# Mutating a minibinder against DsrE

A tryptophan projects from a helix of the target, a DsrE protein from Aquificota, and aromatic side chains of a 72-residue minibinder gather around it. The binder also pairs a strand with one of the target's and rests two helices on the surrounding surface. All structures and binding effects here are computed predictions, not measurements.

Target sequence: MAKKKVVSIIKSNPFGWKTFEALRQAVGMALDHQVSVVFMRDGVFALTNWNPNLIGVPSFDKSIEALGMLNARIIVNKECLGDRGITKLKDFGVEIEILSKNEICQIINEAEVVITW

Starting binder: MSAAEELLERLENEPDDDNVVGSIIIMPEEGEPTVVDINYPEDGFGSVEEYEEFAEEIYRIIDELIEEASDQ

In silico complex, binder last:
């Protein structure tokens, strides 16, 4: 099985089950593929400092830490952060790249598969 | 405009479809991307087991489509 370039785009707000599931599946894909996880639109709130357990969803910390250990890229759109007044992200202990729309477009252009949530 | 630019434009501007969980998009070197939408189950999840079965099915679909991209 050939290693593929996969981009997982999380654009839905994190106040339901989708963000946790998207991250869990990105970890699974990162075992065999080159994965980039891109947060955009209301998905960017997943990276702010709040407790998902308050809505019955597991914390994102373990999945984000696993992505870092598997050398997946974790990317958030600069413009979407600015539009929402977000100036500080939670410290997950892994690198999070803050990239422009044009930089994200280049990443998508290199992708073989794109998944959107 | 490239396929990547068109996709990003749509993701930025289209309202979310409440019936769609997500989409898998196969990006070809040439031509139109193949798009597969995954819909919410009609009645939601009655149990943690039903949720986990649905999540596993999504993963199997994604894994299969990734493999098809390499075979085409």
């Amino acid at each position: 099985m050939a290693k593929k370039k996969v981009v997982s785009i999380i654009k839905s707000n994190p106040f339901g089950w989708k963000t946790f599931e998207a991250l869990r599946q990105a970890v699974g894909m990162a075992l065999d593929h080159q994965v980039s996880v891109v947060f955009m639109r209301d998905g960017v709130f997943a990276l702010t400092n709040w407790n998902p357990n308050l809505i019955g969803v597991p914390s994102f910390d373990k999945s984000i830490e696993a992505l870092g250990m598997l050398n997946a890229r974790i990317i958030v759109n600069k413009e979407c952060l600015g539009d929402r007044g977000i100036t500080k992200l939670k410290d997950f202990g892994v690198e999070i790249e803050i990239l422009s729309k044009n930089e994200i477009c280049q990443i998508i252009n290199e992708a073989e598969v794109v998944i959107t949530w | 405009m490239s396929a990547a630019e068109e996709l990003l434009e749509r993701l930025e501007n289209e309202p979310d479809d409440d019936n769609v969980v997500g989409s898998i998009i196969i990006m070809p070197e040439e031509g139109e991307p193949t798009v597969v939408d995954i819909n919410y189950p009609e009645d939601g999840f009655g149990s943690v087991e039903e949720y986990e079965e649905f999540a596993e099915e999504i993963y199997r679909i994604i894994d299969e489509l990734i493999e098809e991209a390499s075979d085409q």

Each candidate is made from the incumbent, the best design so far, and compared with it. Mutations always refer to the binder.

## L11V

Q: Does L11V strengthen or weaken the modelled complex?

A: It weakens it. In the binder's first helix, Leu11 lies against target Ile9, Lys11, Met40 and Thr116. Valine misses Met40 and Thr116, which suggests it underfills the space in this setting. The starting design remains the incumbent.

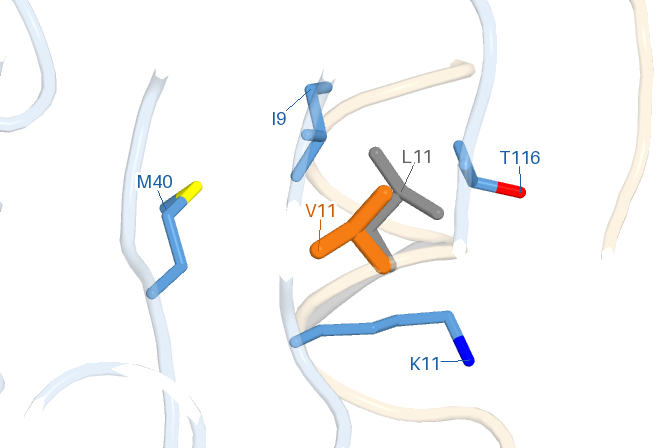
L11V, with the old side chain gray, the new one orange, and target Ile9, Lys11, Met40 and Thr116 blue. Each close-up shows one of several predicted models, with close polar atoms joined by dashes; the description keeps to bonds found in a majority of the models.

## P15Y+V21W+I66V

Q: What is the binding consequence of P15Y+V21W+I66V?

A: Greatly reduced predicted binding. Tryptophan at strand position 21 loses valine's contact with target Trp17, while Val66, in the second helix, no longer reaches target Val6 or Met29. Loop position 15 has no lasting contact either way. Both packing losses could contribute.

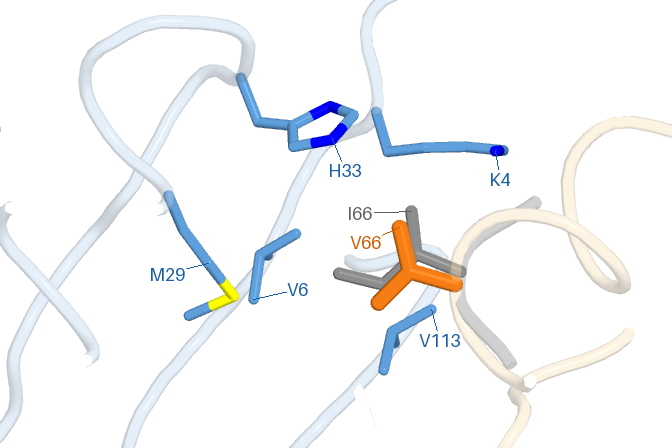
I66V with target Lys4, Val6, Met29, His33 and Val113.

## D16Y+I24M+I58H+I66H

Q: What is the expected outcome of D16Y+I24M+I58H+I66H?

A: Probably much diminished binding. Binder Tyr16 makes new hydrogen bonds but gives up aspartate's salt bridges to target Lys11 and Arg41. Binder His66 keeps only target Lys4, perhaps being too polar for the hydrophobic patch beside it. Binder Met24 settles against target Ile115, and position 58 stays peripheral.

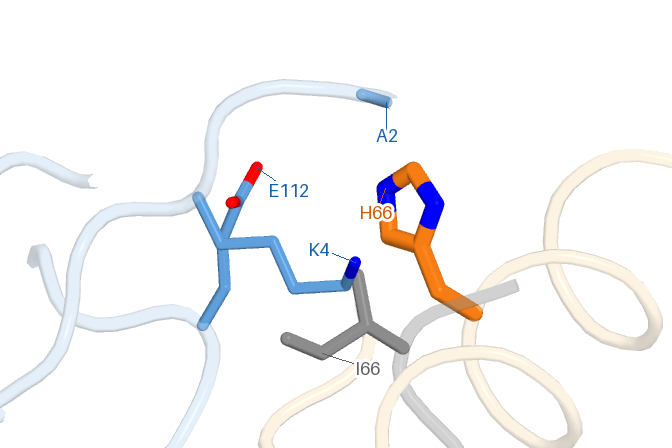
I66H, with the old binder laid onto the new pose, near target Ala2, Lys4 and Glu112.

## I58A

Q: Does I58A strengthen or weaken the complex?

A: It is predicted to weaken it sharply. Ile58 of the binder's second helix only grazes target Gln25 and Trp117, so direct contacts explain little. Its bulk may position the helix, since binder Glu52 also loses its salt bridge to target Arg24.

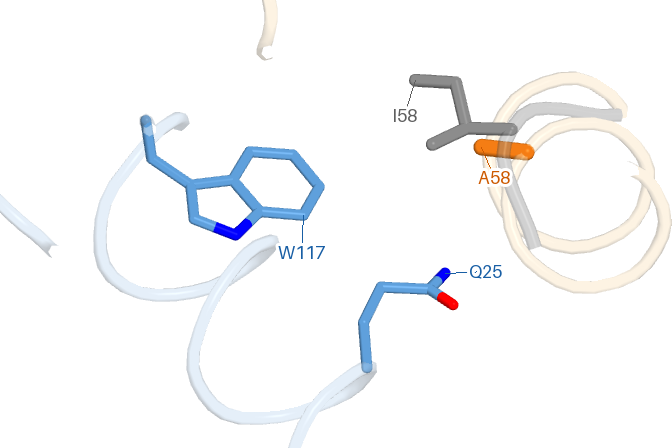
I58A with target Gln25 and Trp117.

## E9Y+L11N+M27Y+Y59H

Q: How does E9Y+L11N+M27Y+Y59H affect binding?

A: Predicted binding is greatly reduced. No reliable bound arrangement emerges, so the new contacts are unknown. Originally, binder Glu9 pairs with target Lys101, while binder Leu11, Met27 and Tyr59 pack at separate parts of the site. The blame cannot be apportioned.

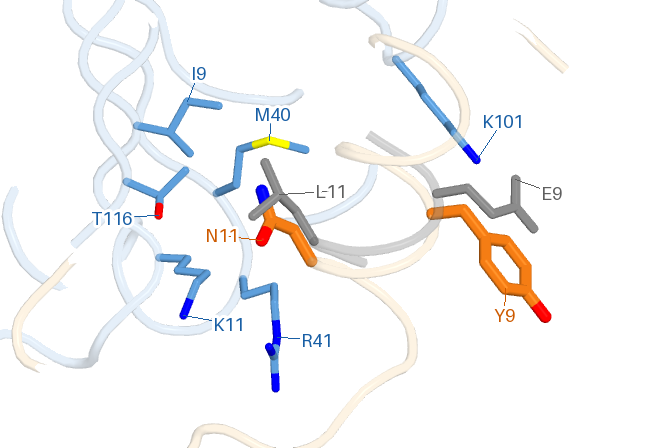
L11N and E9Y with target Ile9, Lys11, Met40, Arg41, Lys101 and Thr116.

## L7E+Y40W+Y59N

Q: What outcome is expected from L7E+Y40W+Y59N?

A: Probably much diminished binding. A charged glutamate at position 7 loses leucine's hydrophobic contact with target Val114. Binder Asn59 hydrogen-bonds to target Gln25 but leaves Gly28. Binder Trp40 keeps target Trp17 and adds Lys18, without rescuing the combination.

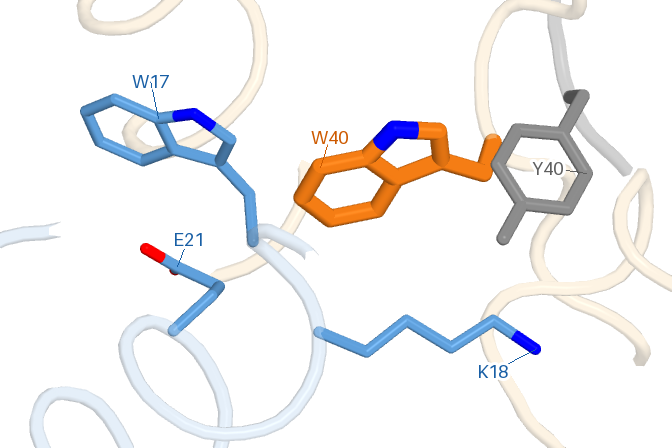
Y40W with target Trp17, Lys18 and Glu21.

## V20I+Y40L+Y59R+E67A

Q: Does V20I+Y40L+Y59R+E67A strengthen or weaken the modelled complex?

A: Neither appreciably, so the incumbent stays. Binder Leu40 largely lets go of target Trp17, and binder Arg59 touches target Gly28 without tyrosine's hydrogen bond. Position 67 loses target Met1, and position 20 remains marginal. Binder Ile62 gains target Met29, which might offset some losses.

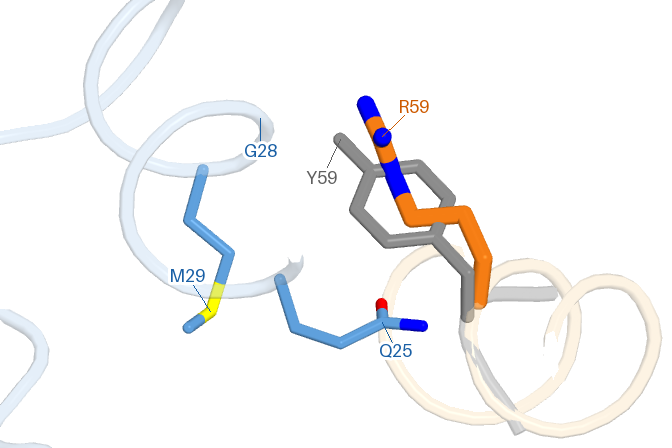
Y59R with target Gln25, Gly28 and Met29.

## Y40L

Q: What is the binding consequence of Y40L alone?

A: Reduced predicted binding. The binder's loop tyrosine rests on target Trp17, which leucine only brushes. A broad aromatic ring probably suits the flat indole better. The other mutations in the previous candidate apparently compensate for this cost.

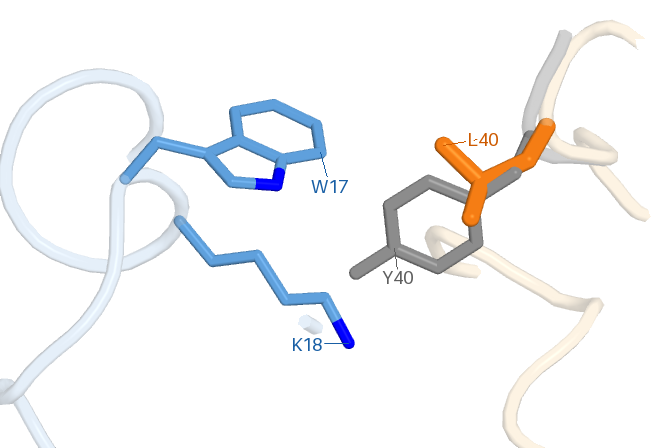
Y40L with target Trp17 and Lys18.

## E5Q+L11G+A55S+Y59F

Q: What is the expected outcome of E5Q+L11G+A55S+Y59F?

A: Probably much diminished binding. Glycine removes all side-chain packing at position 11 and may loosen the first helix. Binder Gln5 withdraws from target Cys105, and binder Phe59 lacks the hydroxyl that bonds to the backbone of target Gly28. New hydrogen bonds from binder Ser55 to target Glu21 and Arg24 do not make up the difference.

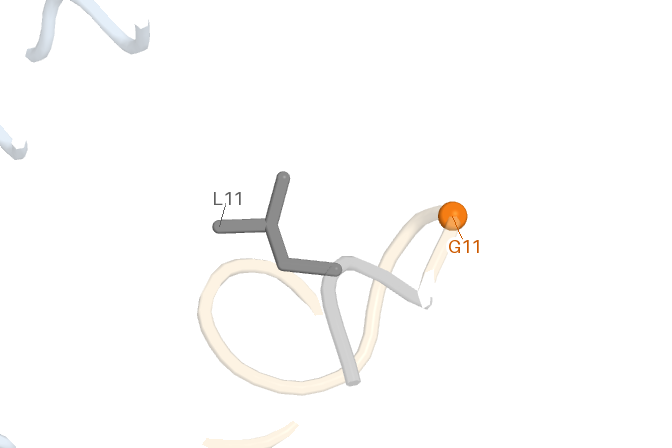
L11G, with the old binder laid onto the new pose and no target residue close enough to draw.

## L8E

Q: Does L8E strengthen or weaken the complex?

A: It is predicted to weaken it greatly. Binder Leu8 nestles among target Met40, Lys101, Ile104, Cys105 and Ile108, whereas glutamate merely skims Lys101. This mostly nonpolar pocket probably cannot repay the cost of stripping water from a carboxylate.

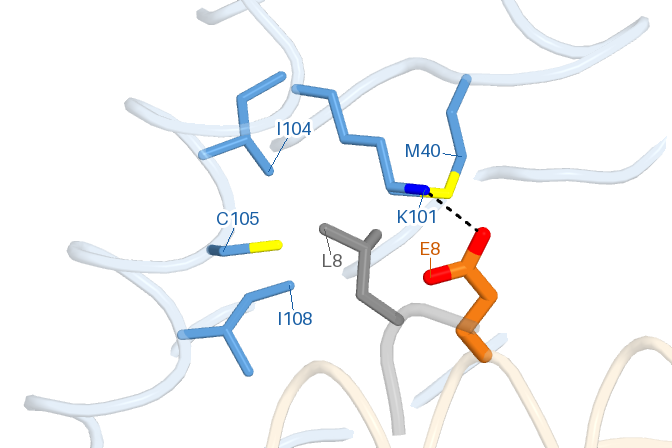
L8E with target Met40, Lys101, Ile104, Cys105 and Ile108.

## E5D+L7V+D16E+F54N

Q: How does E5D+L7V+D16E+F54N affect binding?

A: Computed binding is greatly reduced. Binder Glu16 keeps its charge yet loses the salt bridges to target Lys11 and Arg41, suggesting that length matters too. Position 54 loses target Trp17, position 5 retreats from target Cys105, and position 7 shifts from target Val114 to Ile108. No single cause is isolated.

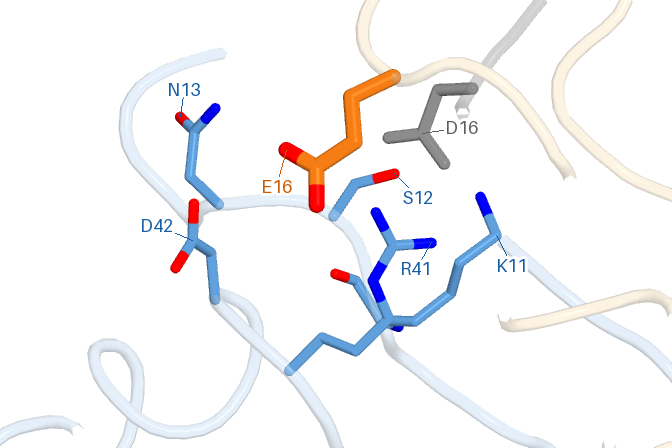
D16E with target Lys11, Ser12, Asn13, Arg41 and Asp42.

## E12M

Q: What outcome is expected from E12M?

A: Probably improved binding, and this candidate becomes the incumbent. Glu12 in the binder's first helix forms a salt bridge with target Lys101, while methionine lies against target Met40 and Cys80. Covering these nonpolar, sulfur-bearing side chains seems worth more than the ion pair.

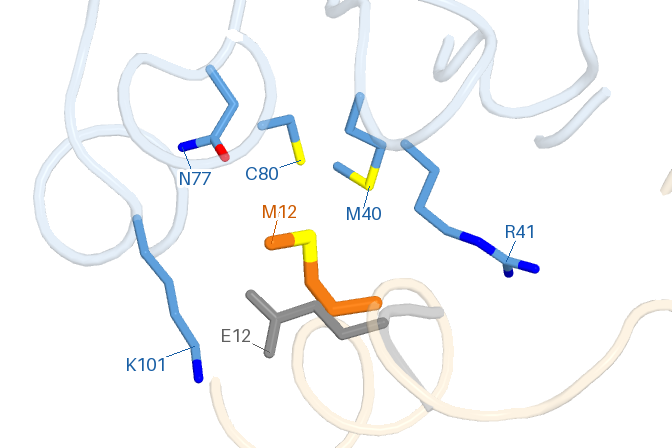
E12M with target Met40, Arg41, Asn77, Cys80 and Lys101.

## I26L

Q: Does I26L strengthen or weaken the modelled complex?

A: Neither noticeably, and it is not kept. Both isomers pack against target Val113 from the binder's strand, so their different branching appears unimportant here.

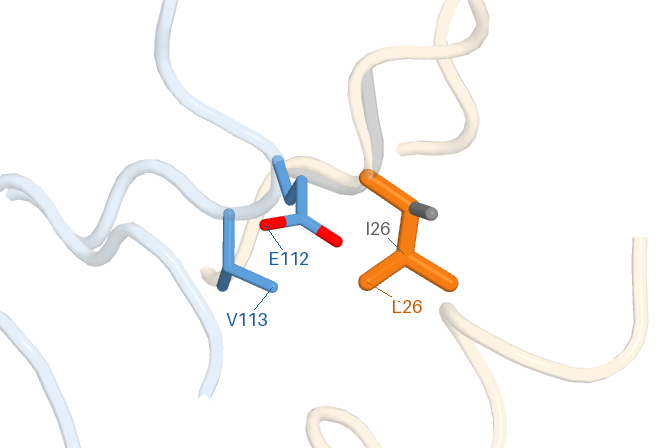
I26L with target Glu112 and Val113.

## I25V+F45L+E67A

Q: What is the binding consequence of I25V+F45L+E67A?

A: Enhanced predicted binding, and all three mutations join E12M in the incumbent. Binder Val25 preserves the packing and backbone pairing with target Val114. Binder Leu45 has less contact with target Trp17 than phenylalanine does, and position 67 hardly meets the target before or after. These contacts do not explain the gain.

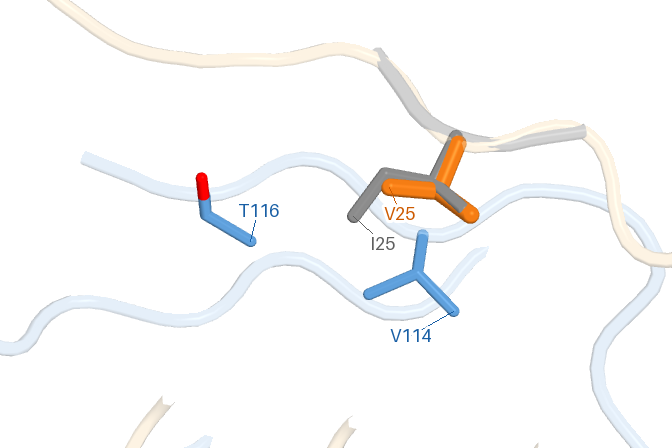
I25V with target Val114 and Thr116.

## Q72N

Q: What is the expected outcome of Q72N?

A: Probably unchanged binding, so the incumbent stays. Neither amide makes a persistent target contact from the binder's C-terminus in this comparison.

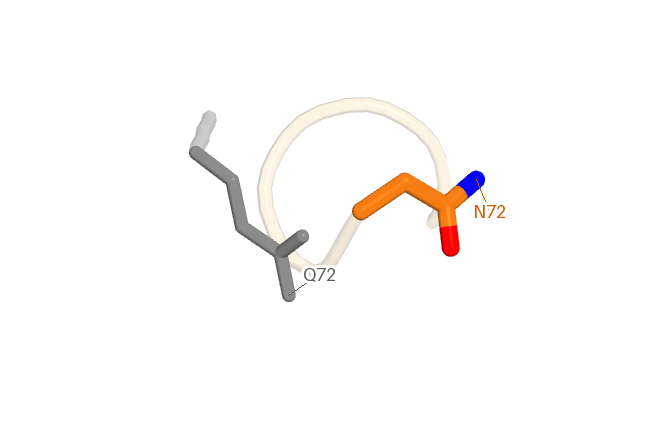
Q72N, with the old binder laid onto the new pose and no target residue near enough to show.

## Y59N

Q: Does Y59N strengthen or weaken the complex?

A: It is predicted to weaken it, and is dropped. Binder Tyr59 spans target Gln25 and Gly28, hydrogen-bonding to the glycine's backbone. Asparagine reaches only Gln25. Glycine leaves an open patch on the target helix, which a long side chain probably covers better.

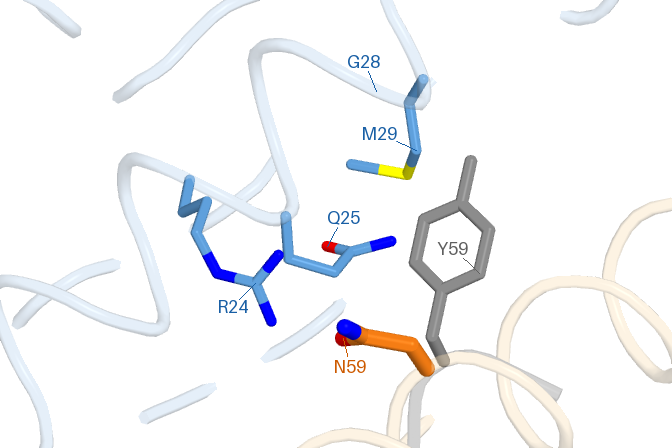
Y59N with target Arg24, Gln25, Gly28 and Met29.

## L8Y+L11V+G22A+S70P

Q: How does L8Y+L11V+G22A+S70P affect binding?

A: Predicted binding is enhanced, and all four mutations are carried forward. Binder Tyr8 keeps leucine's pocket contacts and adds a hydrogen bond to target Asn77. Binder Ala22 gains packing against target Trp117, while position 70 stays peripheral. Binder Val11, unfavorable earlier on its own, now reaches target Met40. Its effect may depend on its neighbors, or their gains may mask its cost, so no mutation earns separate credit.

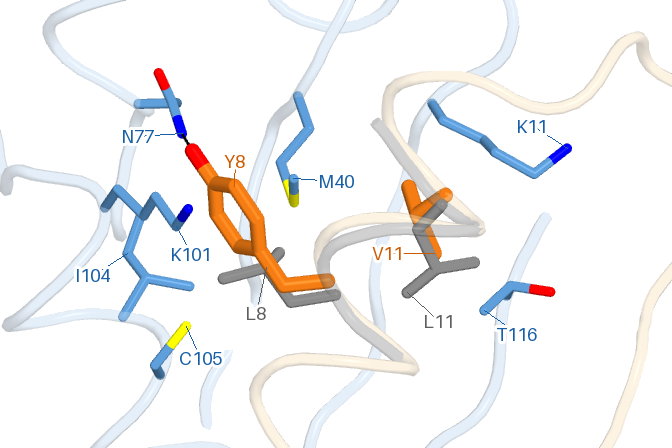
L8Y and L11V with target Lys11, Met40, Asn77, Lys101, Ile104, Cys105 and Thr116.

## E14D+Y40F+Y51R+F54V

Q: What outcome is expected from E14D+Y40F+Y51R+F54V?

A: Probably diminished binding, so the incumbent stays. Binder Asp14 retains the backbone hydrogen bond to target Arg41, and binder Phe40 still meets target Trp17. The likelier cost lies in the second helix, where positions 51 and 54 both lose that tryptophan and the hydrogen bond from binder Tyr51 to target Glu21 disappears.

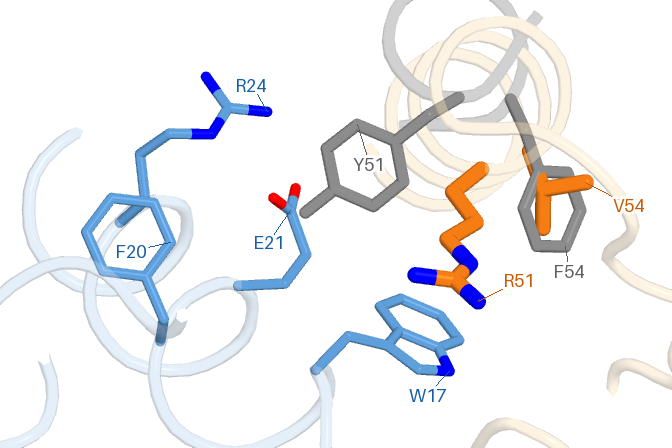
Y51R and F54V with target Trp17, Phe20, Glu21 and Arg24.

## L8Y+L11V+E12M+G22A+I25V+F45L+E67A+S70P

The best design overall carries these mutations and is predicted to bind far better than the start.

Final binder: MSAAEELYERVMNEPDDDNVVASIVIMPEEGEPTVVDINYPEDGLGSVEEYEEFAEEIYRIIDELIAEAPDQ

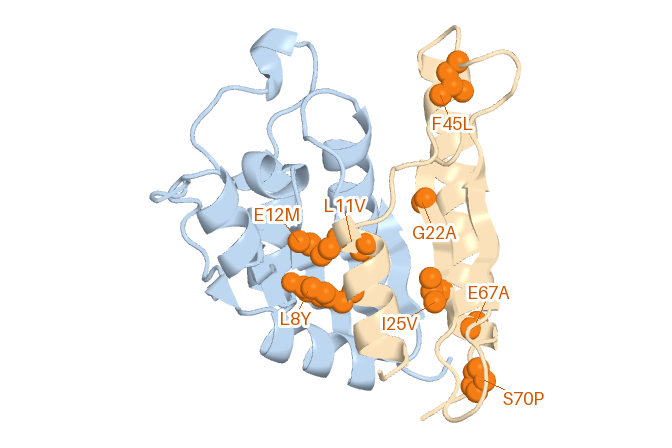
The whole final complex, with the target pale blue, the binder pale orange, and side chains that differ from the start as orange spheres.

## What does this target want from a binder?

The predictions favor nonpolar bulk along the binder's first helix: leucine or tyrosine at position 8, in the pocket around target Ile104, and methionine at 12, against target Met40 and Cys80. Position 11 suits an aliphatic residue, with leucine preferred when compared with valine alone. Binder Asp16 has both the charge and the length to pair with target Lys11 and Arg41.

In the middle, binder positions 23, 25 and 27 pair their backbones with target Thr116, Val114 and Glu112, and conservative hydrophobic swaps at 25 and 26 appear tolerated. Around target Trp17, the models favor aromatic rings at binder positions 40, 51 and 54. They also favor keeping binder Tyr59 over target Gly28, and isoleucine at 58 and 66. The evidence for positions 16, 25, 51, 54 and 66 comes only from combined mutations.

The changes to avoid, by these predictions, are a negative charge at position 8, small side chains at 58 or 59, and loss of the rings at 40, 51 and 54.